A surface that mixes a helix with loops, and scatters greasy side chains among acids, amides and exposed backbone, poses an awkward problem: a binder has to cover the hydrophobic parts without leaving the polar groups stripped of water and short of partners. That was the job for an antibody Fv directed at the molecular chaperone DnaK from Bacillaceae, of which this sequence may be a single domain.

Target: MRSNEIFYIKQELELIKNELLHRLFSEPISSTDIEQHHSIFEETNKHHILVEDMQNDLYDIEIALQKIDHGLFGYCEVTGQAIPIEKLKVLPTGRTLEDFSFVRNHY

Starting Fv: VH: EVQLVQSGAEVKKPGESLKISCKGSGYTFTSIFIGWVRQMPGKGLEWMGMINPEDSNTRYSPSFQGQVTISADKSITTAYLQWSSLKASDTAMYYCARVTYSGGHPTLDPWGQGTLVTVSS VL: DIVMTQTPLSSPVTLGQPASISCRSSQSLLFGYGNNQLSWLQQRPGQPPRLLIYKASSRASGVPDRFSGSGAGTDFTLKISRVEAEDVGVYYCMQSLDPPYTFGGGTKVEIK

All structures and binding effects described here came from prediction, not from measurement. Antibody residues carry HC or LC for heavy or light chain, and residues without a prefix belong to the target. Numbering is sequential along each chain. Each step was compared with the baseline, meaning the best design up to that point.

Step 1 was HC E54D in CDR-H2, where the glutamate only grazed Y75. The predicted grip on the target tightened, and the replacement entered the baseline. The aspartate hydrogen-bonded to Y75 and lay against it, while HC F33 lost its contact with G71. The charge was unchanged, so the likely explanation was reach: one methylene fewer put the carboxylate where the tyrosine could use it.

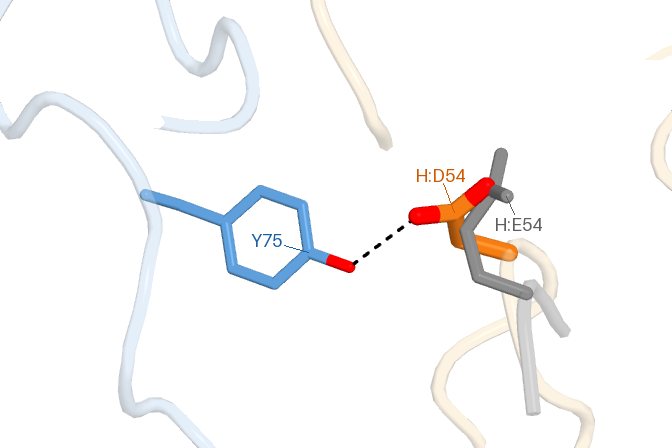
HC E54D beside target Y75, with the old side chain in gray, the new one in orange and the target in blue. Throughout, dashed lines are the polar contacts of just the one model drawn; a bond that most other predictions lack is treated as absent in the text.

Step 2, HC S102F, replaced a CDR-H3 serine that brushed E77. Set against the baseline, its computed binding was inferior, so the serine stayed. The phenylalanine found no steady partner. HC M50 and HC P106 both came off L72, and HC Y101 traded packing against Q66 for L72. In this background, the bulky ring may have unsettled its neighbors without contributing anything itself.

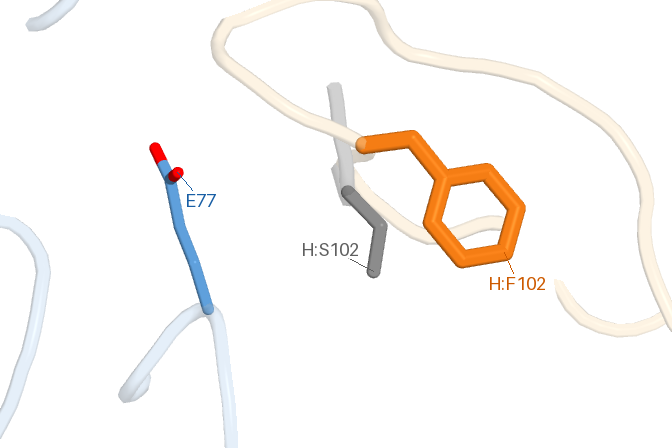
HC S102F with target E77.

Step 3 was LC Y101H in CDR-L3, where the tyrosine both rested against H70 and hydrogen-bonded to it. The prediction put this variant behind the baseline, and it was dropped. The histidine hardly reached H70. New hydrogen bonds appeared elsewhere, from HC R59 to the I68 backbone and from the backbones of LC S96 and LC L97 to H70 and Q66, but they apparently could not make up for the longer ring and its hydroxyl.

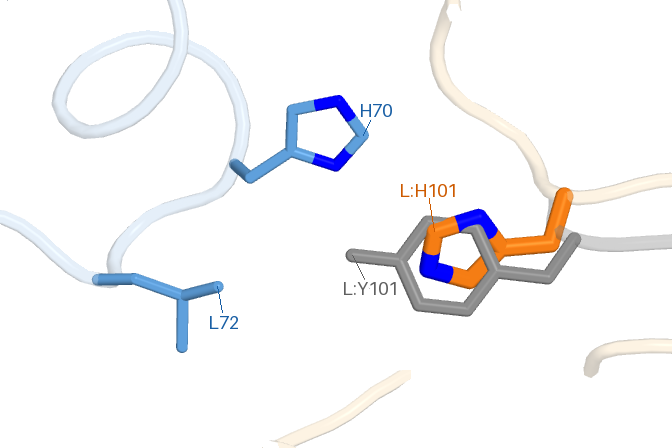
LC Y101H with target H70 and L72.

Step 4, LC Y33G, removed a CDR-L1 ring that skimmed Q55 and Y59. It was flagged as making little difference to predicted affinity, and the baseline kept its tyrosine. Glycine retained only a glancing contact with Y59. A ring so lightly engaged probably had little to lose at this stage.

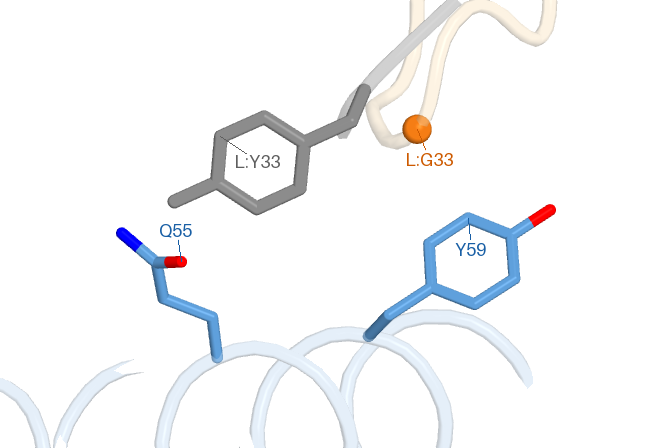
LC Y33G with target Q55 and Y59.

Step 5 combined HC R59K, HC Y101F, LC F31L and LC N35L. HC R59 in CDR-H2 had bonded to the D69 backbone, while HC Y101 in CDR-H3 had lain across I63, Q66, K67 and E77, hydrogen-bonding to Q66. In CDR-L1, LC F31 had covered Y59, E62, I63 and Q66, and LC N35 had touched and bonded to Y59. The modelled effect on binding was unfavorable, and none was kept.

The lysine preserved the D69 bond and touched H70. However, HC F101, now against K67, L72 and E77, had lost the Q66 bond. LC L31 reached only E62 and Q66, and LC L35 left Y59 for I63. Lost hydrogen bonds and thinner coverage of the helix were plausible causes, though no single replacement could be blamed.

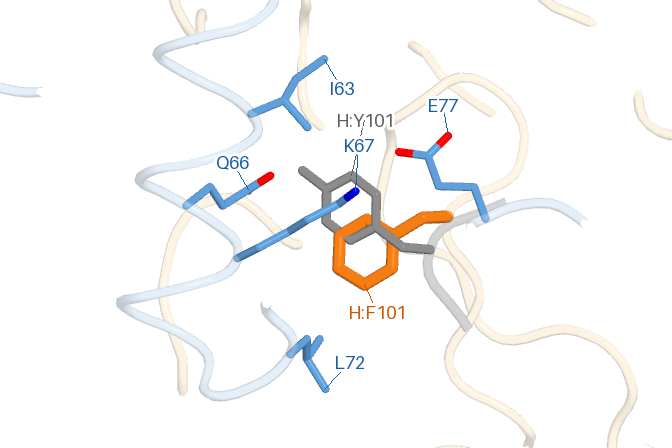
HC Y101F with target I63, Q66, K67, L72 and E77.

Step 6 was LC D98G, at a CDR-L3 aspartate that sat near the like charge of D69. The modelled grip loosened, and the aspartate remained. Glycine made only faint contact with H70. Removing a repulsion would ordinarily help, so the contacts did not explain this result. One possibility was that glycine made the loop too flexible.

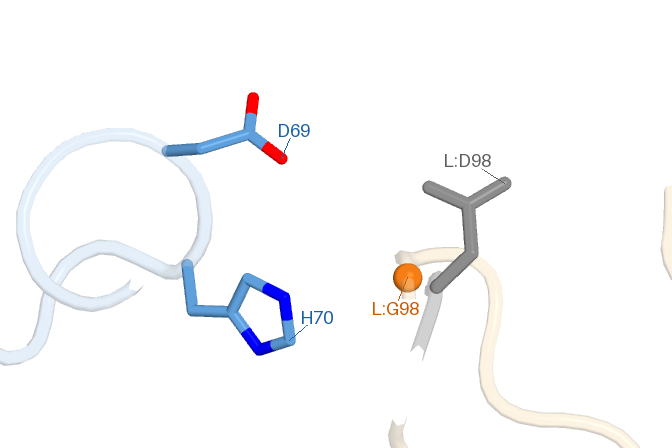
LC D98G with target D69 and H70.

Step 7, LC P99L, changed the neighboring proline, which leaned on H70. Compared with the baseline, predicted binding was superior, and the leucine was carried forward. It still packed against H70, and hydrogen bonds formed from HC R59 to the I68 backbone and from the LC L97 backbone to Q66, although HC M50 slipped off L72. Leucine may have preserved the nonpolar contact while letting the loop settle in a way that the proline ring prevented.

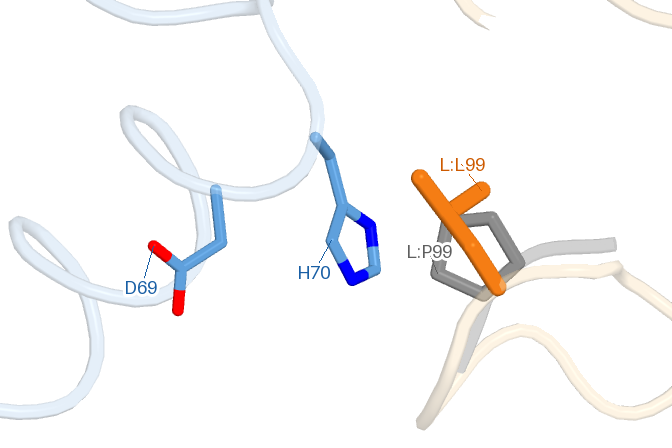
LC P99L with target D69 and H70.

Step 8 was LC N35D, at the CDR-L1 asparagine that touched and hydrogen-bonded to Y59. If tested, it would be expected to trail the baseline, so it was set aside. The aspartate kept the bond but not the packing. Elsewhere, HC F29 left Q81, while HC N52 gained packing with Y75 and HC Y101 with L72. A carboxylate costs more to pull out of water than an amide, which may have made the same hydrogen bond a poorer bargain.

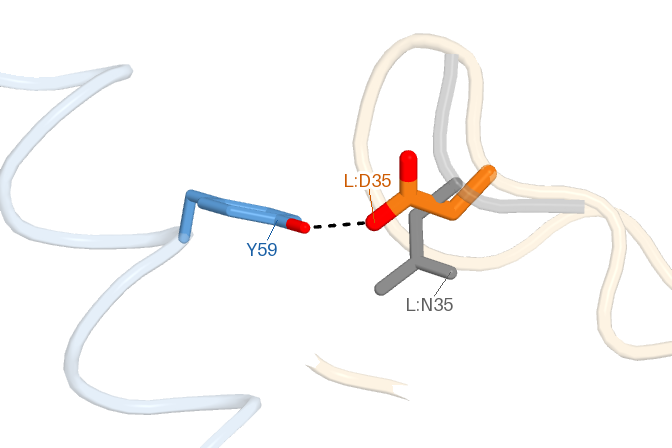
LC N35D with target Y59.

Step 9, HC F33H, altered a CDR-H1 ring seated on L72 and Y75. The calculation pointed to essentially unchanged affinity, and the baseline stood. Histidine kept both contacts and added a hydrogen bond to the G71 backbone. Meanwhile, a backbone bond between HC S31 and G80 disappeared, as did the packing of LC N35 against Y59, so gains and losses may have cancelled.

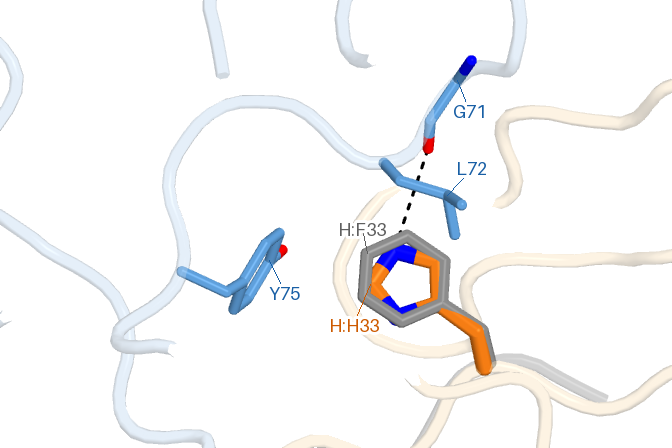
HC F33H with target G71, L72 and Y75.

Step 10 brought together HC T30R, LC L97T, LC D98S and LC L99E. HC T30 in CDR-H1 had rested on T79 and G80. In CDR-L3, the LC L97 backbone had bonded to Q66 and H70, LC D98 had grazed H70, and LC L99 had packed against it. The computed effect on binding was strongly unfavorable, and the set was discarded. The variant could not be placed on the target with confidence, so there were no new contacts to interpret. Putting glutamate at a nonpolar contact near D69 was one suspect, but these replacements could not be separated.

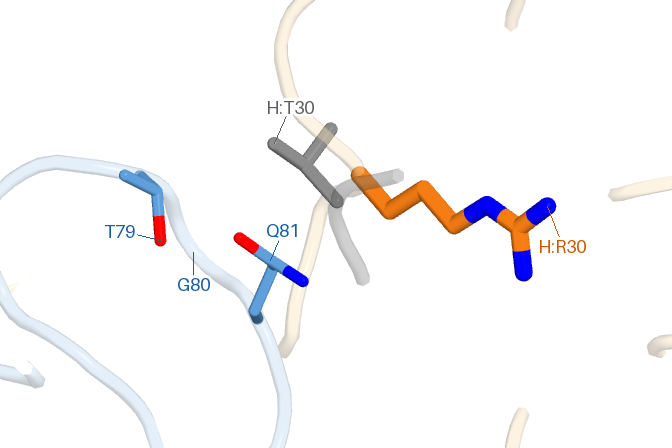
HC T30R with target T79, G80 and Q81, the variant superimposed on the earlier design's pose.

Step 11 combined HC F33H, HC T100R, HC S102F and LC G34R. HC F33 had sat on L72 and Y75, and HC S102 had brushed E77. Neither HC T100 in CDR-H3 nor LC G34 in CDR-L1 had held a lasting contact. The predicted grip tightened, and all four joined the baseline.

HC R100 hydrogen-bonded to the backbone of E77 and V78, and HC H33 again added its G71 bond while keeping its packing. HC F102 only grazed E77, and LC R34 had no steady partner. HC M50 regained L72, whereas the HC S31 bond to G80 was lost, along with the packing of HC F29 against Q81 and HC Y101 against Q66. Arginine suits exposed backbone carbonyls, which made HC T100R a tempting explanation, particularly as HC F33H alone had been neutral and HC S102F alone unfavorable. Neither arginine was tried by itself, however, so the credit belonged to the combination.

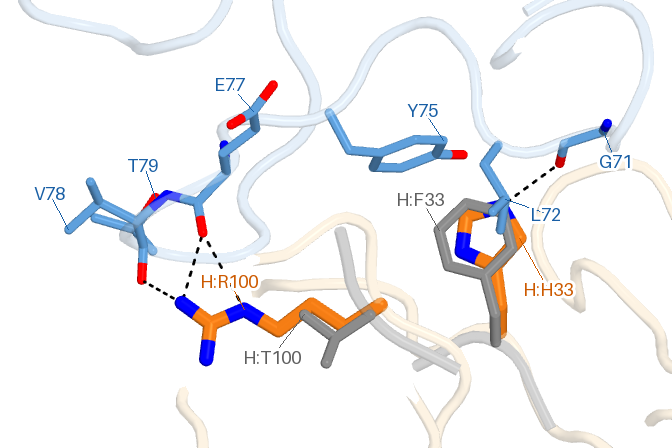
HC F33H and HC T100R with target G71, L72, Y75, E77, V78 and T79.

Step 12 was HC H105S, at a CDR-H3 position with no stable hold on the target. Its modelled binding was about the same as the baseline's, and the histidine stayed. Serine made no steady contact either, although HC Y101 recovered its packing against Q66. This side chain seemed to matter little to the interface.

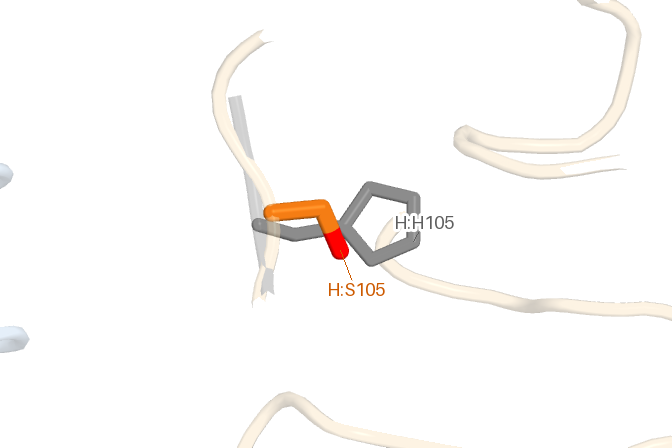
HC H105S, with no target residue near enough to be drawn.

Step 13 made HC M50S, HC N52Y and HC R59N in CDR-H2, together with LC L97T. HC M50 had covered H70 and L72, and HC N52 had bonded to Y75. HC R59 had lain against H70 while bonding to the backbone of I68 and D69, and the LC L97 backbone had bonded to Q66 and H70. The variant was predicted to fall behind the baseline and was not adopted.

The shorter HC S50 and HC N59 lost steady contact, and HC Y52 packed against Y75 without the hydrogen bond. LC T97 kept both bonds, as main-chain interactions often do. The loss therefore probably arose in CDR-H2, though no replacement was isolated.

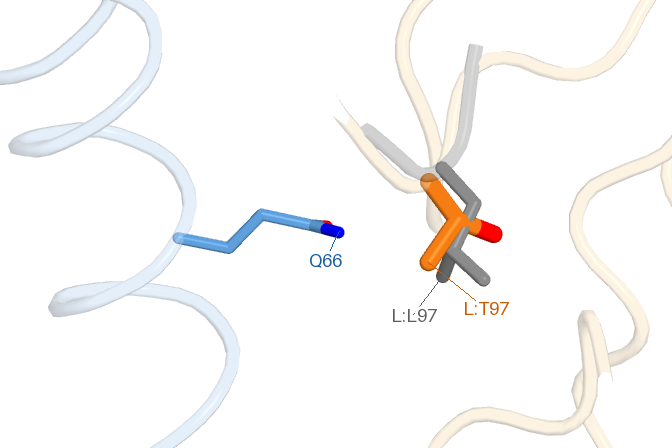
LC L97T with target Q66.

Step 14, LC D98E, lengthened the CDR-L3 acid that lightly touched H70. It registered as neutral for predicted affinity and was not carried forward. Glutamate touched H70 just as lightly. Taken with the glycine result, this suggested that having a side chain here mattered more than its exact length.

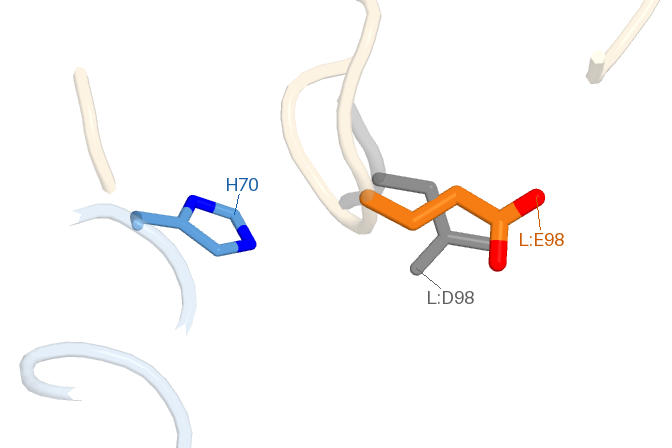
LC D98E with target H70.

Step 15 was LC L99N, at the leucine lying against H70. The expected effect on binding was unfavorable, and the leucine was retained. Asparagine held no steady contact. HC M50 also left H70 as HC P106 moved onto it, and the bonds from LC Y33 to Q55 and from the LC L97 backbone to Q66 were lost. Since asparagine is close to leucine in shape, its polarity was the likely problem.

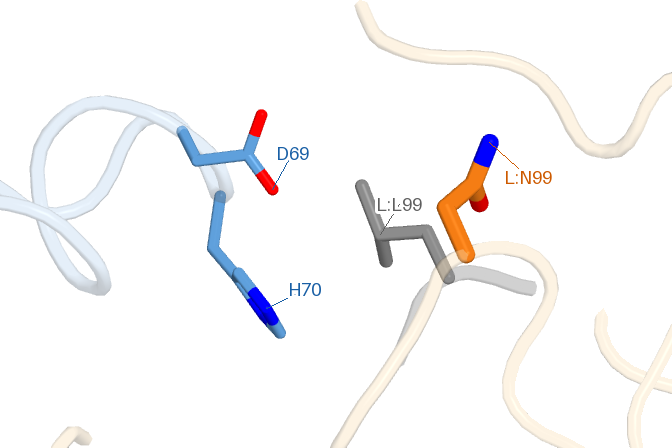
LC L99N with target D69 and H70.

The best design overall was the one from step 11, carrying HC F33H, HC E54D, HC T100R, HC S102F, LC G34R and LC P99L. It was predicted to bind far better than the starting Fv, and its interface was modelled with confidence.

Final Fv: VH: EVQLVQSGAEVKKPGESLKISCKGSGYTFTSIHIGWVRQMPGKGLEWMGMINPDDSNTRYSPSFQGQVTISADKSITTAYLQWSSLKASDTAMYYCARVRYFGGHPTLDPWGQGTLVTVSS VL: DIVMTQTPLSSPVTLGQPASISCRSSQSLLFGYRNNQLSWLQQRPGQPPRLLIYKASSRASGVPDRFSGSGAGTDFTLKISRVEAEDVGVYYCMQSLDLPYTFGGGTKVEIK

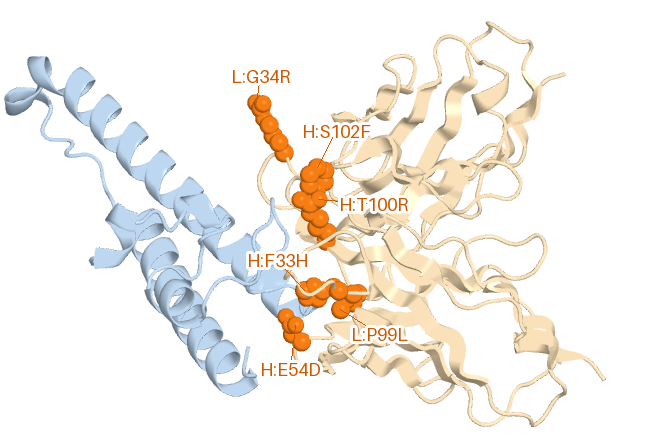
The whole final complex, with the target in pale blue, the binder in pale orange and the side chains that differ from the start as orange spheres.

The predictions favored a binder that surrounded H70 and L72, with tyrosine at LC 101, nonpolar leucine at LC 99, and the long side chains of HC M50 and HC R59. Along the helix from Y59 to K67, they favored keeping the aromatic rings of LC F31 and HC Y101, though those were changed only within a group, and a neutral amide at LC 35. On the loop side, they favored a short acid at HC 54 for Y75 and accepted either phenylalanine or histidine at HC 33. Arginine at HC 100, reaching the backbone of E77 and V78, was supported as part of a combination.

The changes to avoid, by the same predictions, were shortening the side chains around H70, making LC 99 polar, putting an acid at LC 35 or glycine at LC 98, and adding phenylalanine at HC 102 on its own.